Designing a nanobody against a bacterial M15 family peptidase

How can a binder cover a greasy patch while also satisfying the polar groups around it? This site on a bacterial M15 family peptidase poses that problem: its helices and loops place methionines and other nonpolar residues beside glutamates, an asparagine and a serine.

Target sequence: MPTRSLSDAVKELADAYSMASLAYMMTYPNAPQPFVTCVYRTTEEQLELYAQGRTKPGKILTQLKSGSKHNTKPSRAIDIAFRLAGGGLTWDKKHFINFAEIIKSMNPAVKWGGDWKKFKDYPHFEI

Starting nanobody: QVQLVESGGGLVQPGGSLRLSCVASGFISRFSAMNWFRQAPGKEREFVAGVFLPGGLTYYADSVKGRFTVSRDDAKNTVYLQMNSLKPEDTGVYYCKRKDLRTKEELWGQGTQVTVSS

Every structure and binding effect here is a model's prediction, and none is an experimental finding. Residues are numbered sequentially along each chain, without an antibody numbering scheme. Each design mutates the reference, the best nanobody so far, and is compared with it. Mutations always belong to the binder.

Problem: In the binder, N35 of CDR1 hydrogen-bonds to the backbone of target S105, and Y59 of CDR2 packs against target M19 and M106. What happens with N35D and Y59D?

Solution: The design ranks far worse, and the model cannot place it reliably. Aspartate probably suits methionines poorly and, unlike asparagine, cannot donate a side-chain hydrogen bond. Either change could be responsible.

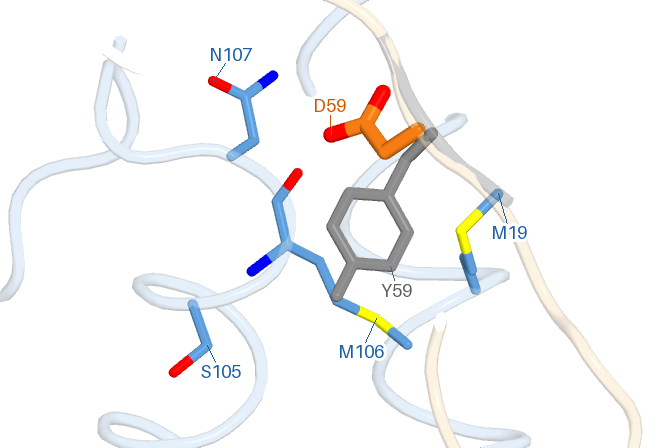
Y59D laid onto the reference pose near target M19, S105 and M106, with the old side chain gray, the new one orange and target residues blue. Each close-up shows one of several predicted models, with close polar atoms joined by dashes; the text counts only contacts that most of the models share.

Problem: Binder L57 rests on target M106, while K104 in CDR3 hydrogen-bonds to target Y28 and N98 and lies against E101. How do L57T and K104R fare?

Solution: Computed binding goes down sharply. T57 touches target M19 and M106, but R104 keeps only the bond to N98, and binder F52 loses target M26. Keeping the positive charge may not be enough when the shape changes.

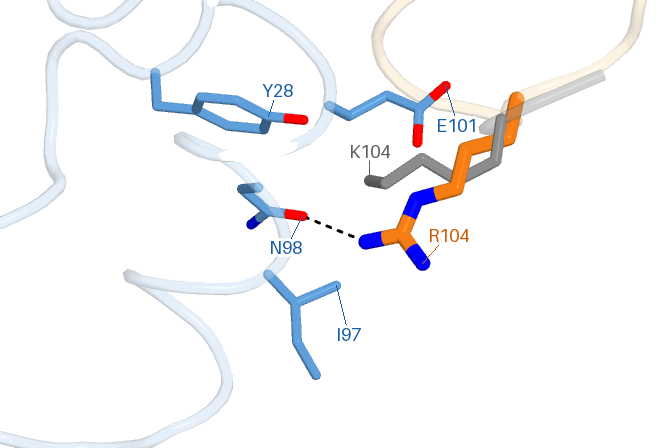
K104R near target Y28, I97, N98 and E101.

Problem: Binder F52 sits among target A23, M26 and M106, and K99 forms a salt bridge with target E101. What do F52Y and K99S do?

Solution: This design scores far below the reference and has no dependable pose. Tyrosine may push a hydroxyl into nonpolar surroundings, and serine gives up both length and charge, but the effects cannot be separated.

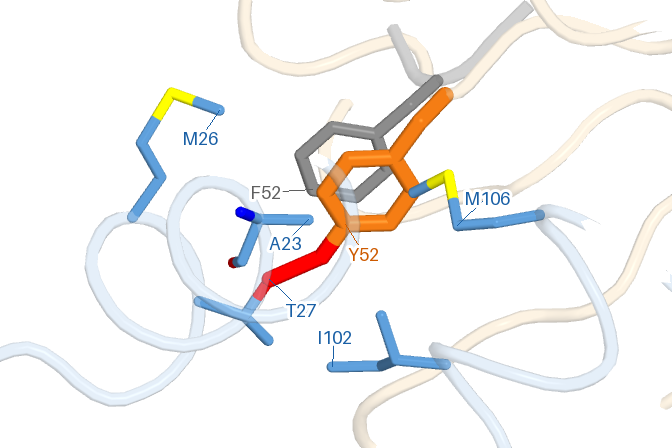
F52Y near target A23, M26, T27, I102 and M106.

Problem: Binder T58 grazes target M19, and R102 packs against target T27. What follows from T58W and R102T?

Solution: By the model, the design is much less likely to bind. W58 still only grazes M19, and T102 just brushes target T27 and Y28, although binder L57 gains target A23. The extra bulk at 58 seems to add little, while threonine may lack arginine's reach.

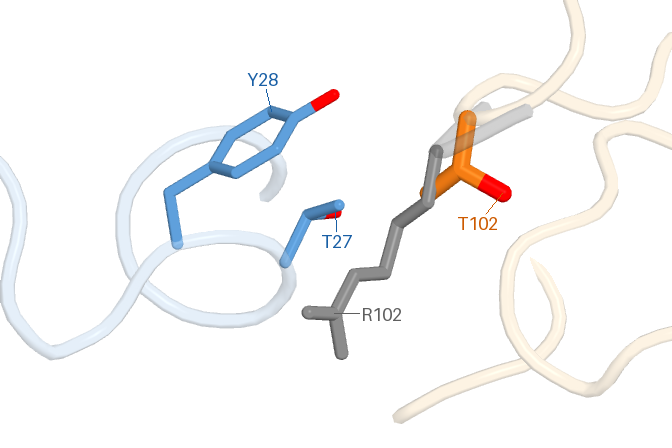
R102T near target T27 and Y28.

Problem: Binder P54 lightly touches target M26. How does P54Y fare with K99N, which replaces the lysine paired with target E101?

Solution: It ranks much worse, and its placement is uncertain. A bulky ring might disturb CDR2, and asparagine cannot form the salt bridge, but no reliable contacts are available to test either idea.

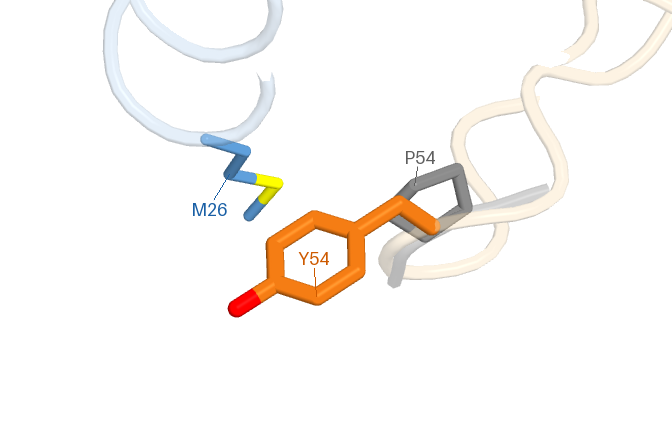
P54Y laid onto the reference pose beside target M26.

Problem: N35S shortens the residue bonded to the backbone of target S105, and R102W puts a ring where arginine meets target T27. What results?

Solution: Computed binding falls steeply, with no trustworthy pose. Serine may be too short for the bond, or tryptophan too rigid to lie as arginine does.

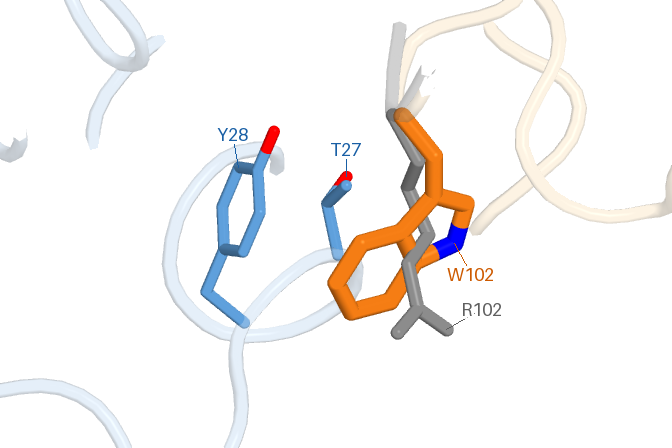
R102W laid onto the reference pose near target T27 and Y28.

Problem: Binder L101 packs on target I102 and hydrogen-bonds through its backbone to target Y28. What does L101Y do alongside Y59D, at the contact with target M19 and M106?

Solution: The design scores well below the reference and finds no settled position. Tyrosine could crowd the leucine's space, although putting a charge against the methionines might explain the loss alone.

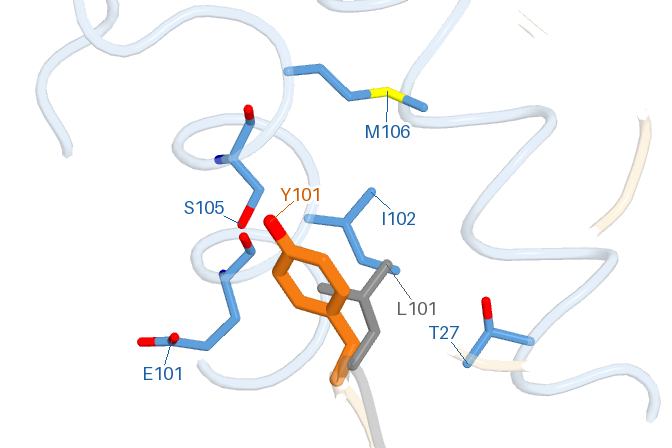
L101Y laid onto the reference pose near target T27, E101, I102, S105 and M106.

Problem: K99R changes the positive group facing target E101, and R102G removes the side chain lying on target T27. How does this pair compare?

Solution: It is far less likely to bind, by the model, which offers no convincing pose. Retaining charge at 99 does not protect this design, and glycine may loosen CDR3 as well as removing a contact.

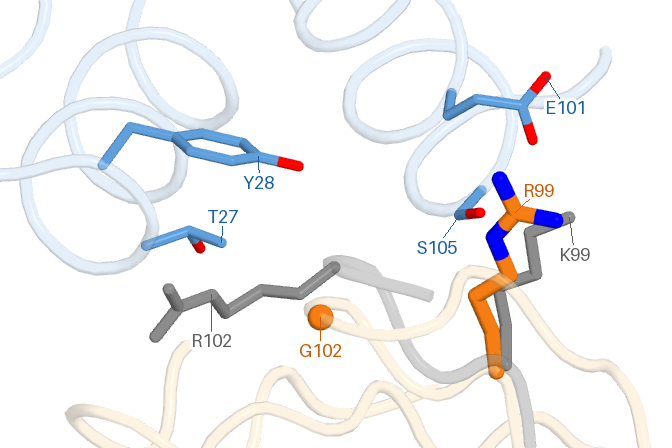
K99R and R102G laid onto the reference pose near target T27, Y28, E101 and S105.

Problem: Binder F31 packs against target T27, and L57 against target M106. What comes of F31W and L57V?

Solution: The ranking is far worse, and the complex is uncertain. Both residues remain hydrophobic, so size or shape is the likelier issue: tryptophan is broader and valine shorter.

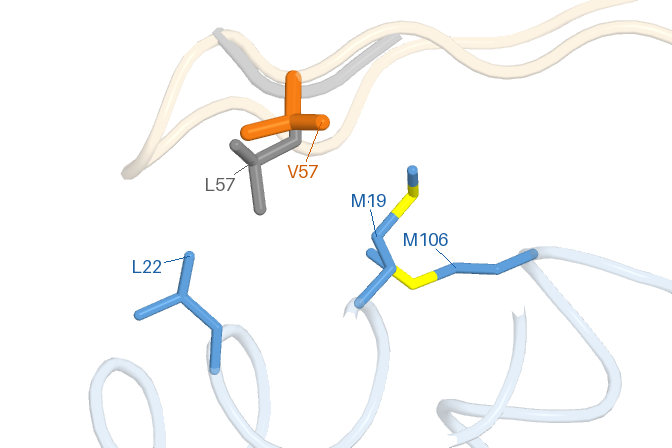
L57V laid onto the reference pose near target M19, L22 and M106.

Problem: K99Y and R102N replace the binder's positive residues at target E101 and T27, respectively. Where does this design rank?

Solution: It ranks far below the reference, without a reliable pose. CDR3 loses two long, flexible side chains, and whether shape or charge matters more is unclear.

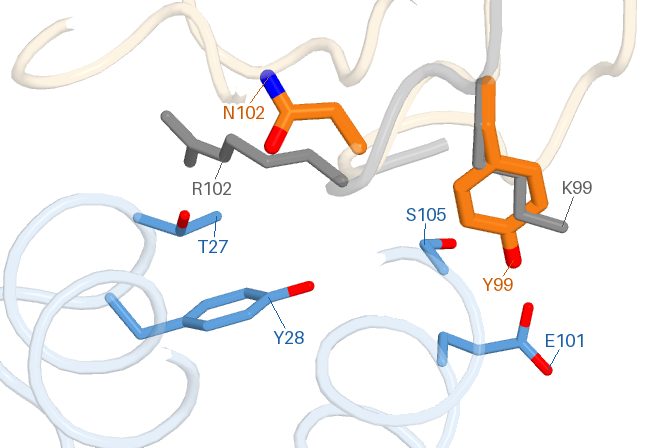
K99Y and R102N laid onto the reference pose near target T27, Y28, E101 and S105.

Problem: What happens when Y59D, facing target M19 and M106, is combined with K99L, at the salt bridge to target E101?

Solution: Computed binding drops greatly, and the model settles on no pose. Every design carrying Y59D behaves this way, which casts suspicion on the aspartate and says little about the leucine.

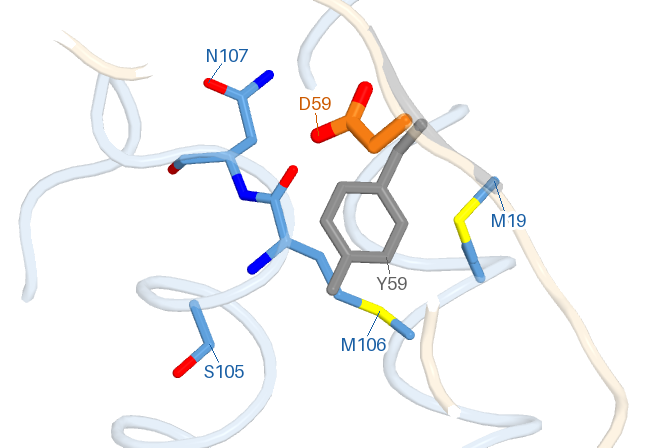
Y59D laid onto the reference pose near target M19, S105, M106 and N107.

Problem: Binder N35 bonds to the backbone of target S105, while T58 hardly reaches target M19. How do N35W and T58I fare?

Solution: The design scores far below the reference and cannot be placed with confidence. Tryptophan may not fit where asparagine does. With aspartate and serine also appearing in losing pairs, position 35 may be selective.

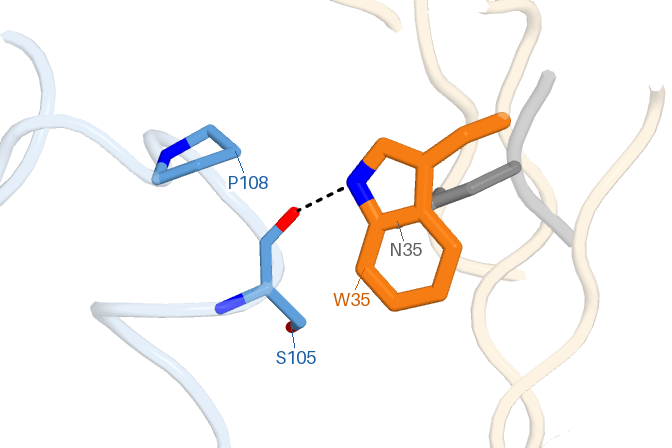
N35W near target S105 and P108.

Problem: Binder A33 in CDR1 makes only a glancing contact with target S105, and K99 pairs with target E101. What do A33I and K99L do?

Solution: The design ranks better and becomes the reference, carrying both mutations forward. I33 packs against target I102, S105 and M106, plausibly filling space that alanine leaves empty. L99 lies against target E101, whose salt bridge now comes from binder K104. Binder F31 gains target M26, and L101 gains target T27 as R102 stops packing there. The charge at 99 is therefore dispensable in this setting, though neither mutation can take sole credit.

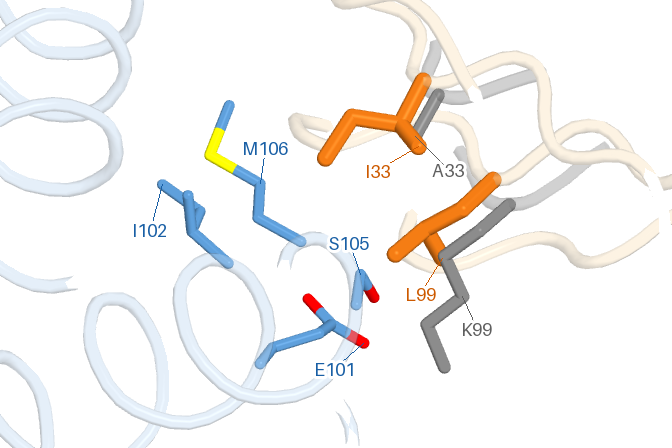
A33I and K99L near target E101, I102, S105 and M106.

Problem: In this reference, binder P54 packs on target M26, and binder E106 in CDR3 has no steady target contact. What follows from P54E and E106R?

Solution: Computed binding goes up, and this design, with both mutations, becomes the reference. E54 still packs on M26, R106 forms a salt bridge with target E101, and binder L57 gains target L22. Turning a negative charge positive near a glutamate is a plausible reason, but P54E may contribute too.

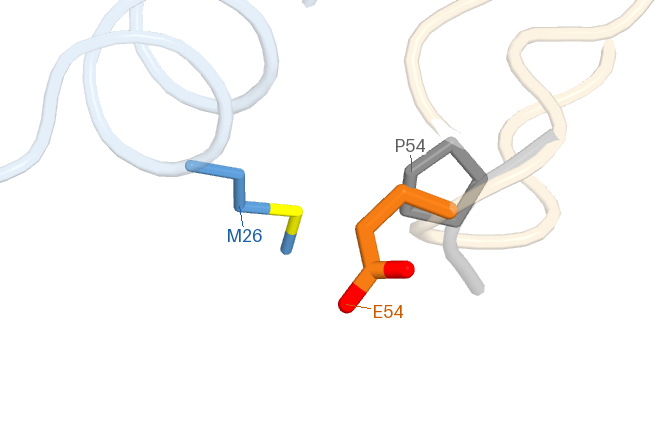
P54E beside target M26.

Problem: Binder F31 now covers target M26 and T27, and R102 hydrogen-bonds to the backbone of T27. How do F31L and R102W compare?

Solution: The design is much less likely to bind, by the model, so the reference stays. L31 keeps T27 but loses M26, and W102 trades the hydrogen bond for packing on target Y28. The new ring contact apparently cannot make up for these losses.

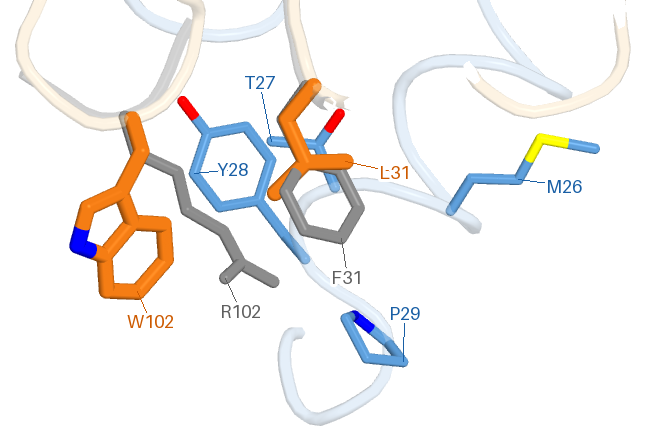
F31L and R102W near target M26, T27, Y28 and P29.

Problem: Binder L99 rests on target E101, while K104 forms a salt bridge with it and hydrogen-bonds to target Y28 and N98. What do L99S and K104Y do?

Solution: They score far below the reference. S99 only skims target E101 and S105. Y104 packs on target I97 and E101 and keeps the N98 bond, but loses the salt bridge and the Y28 bond. Binder F37 gains target P108, F31 loses target M26, L101 loses target T27, and R102 swaps its bond to T27 for packing. Weaker anchoring around E101 may let the interface shift.

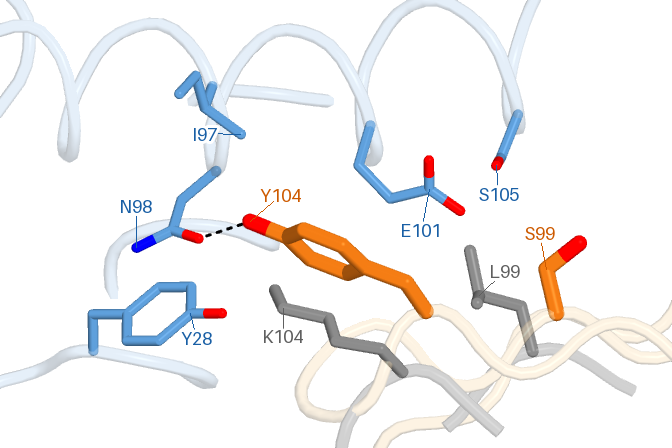
L99S and K104Y near target Y28, I97, N98, E101 and S105.

Problem: Binder I33 packs against target I102, S105 and M106, and F52 against target A23, M26 and M106. What results from I33T and F52L?

Solution: The design ranks far worse. T33 hydrogen-bonds to S105 but gives up isoleucine's packing, and L52 no longer reaches M26. At target E101, binder L99 loses contact and K104 slips from salt bridge to packing. A new hydrogen bond seems a poor exchange for the lost nonpolar contact.

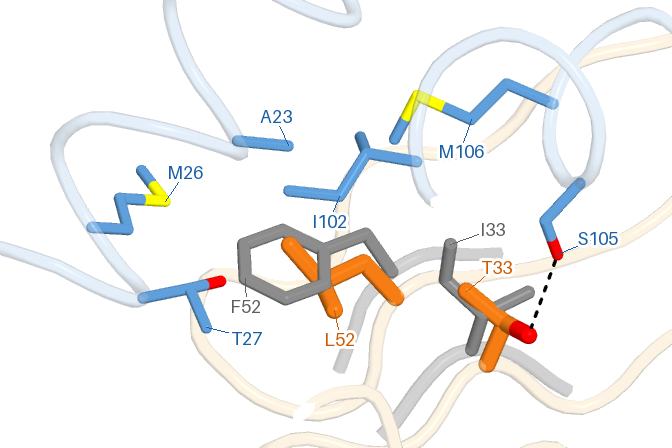
I33T and F52L near target A23, M26, T27, I102, S105 and M106.

The best design overall carries A33I, P54E, K99L and E106R. It ranks far better than the start, with a confidently predicted interface.

Final nanobody: QVQLVESGGGLVQPGGSLRLSCVASGFISRFSIMNWFRQAPGKEREFVAGVFLEGGLTYYADSVKGRFTVSRDDAKNTVYLQMNSLKPEDTGVYYCKRLDLRTKERLWGQGTQVTVSS

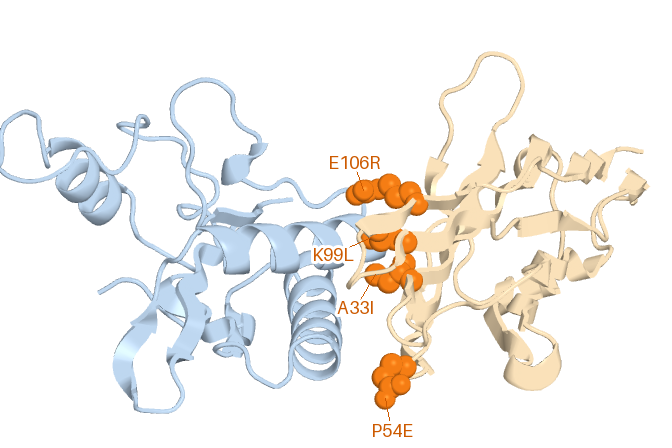
The final complex, with the target pale blue, the binder pale orange and side chains that differ from the start as orange spheres.

What does this target want? Because the mutations come in pairs, preferences at single positions are inferences. The predictions favor well-fitted nonpolar cover: binder I33 on target I102, S105 and M106; F52 on A23, M26 and M106; Y59 on M19 and M106; F31 on M26 and T27; and L101 on T27 and I102. Binder L57 and F47 extend this cover to target L22 and P108.

Around target E101, they favor positive charge from binder K104 and R106, with leucine alongside at 99. They also favor keeping the hydrogen bonds from binder N35 and R102 to the backbone of target S105 and T27, respectively, and from K104 to target Y28 and N98.

The predictions argue against aspartate at binder position 59, smaller side chains at 31, 33, 52 or 57, and extra bulk at 31, 35 or 101. Even conservative swaps such as F52Y and K104R appear only in designs that rank far worse, so shape seems to matter along with chemical class.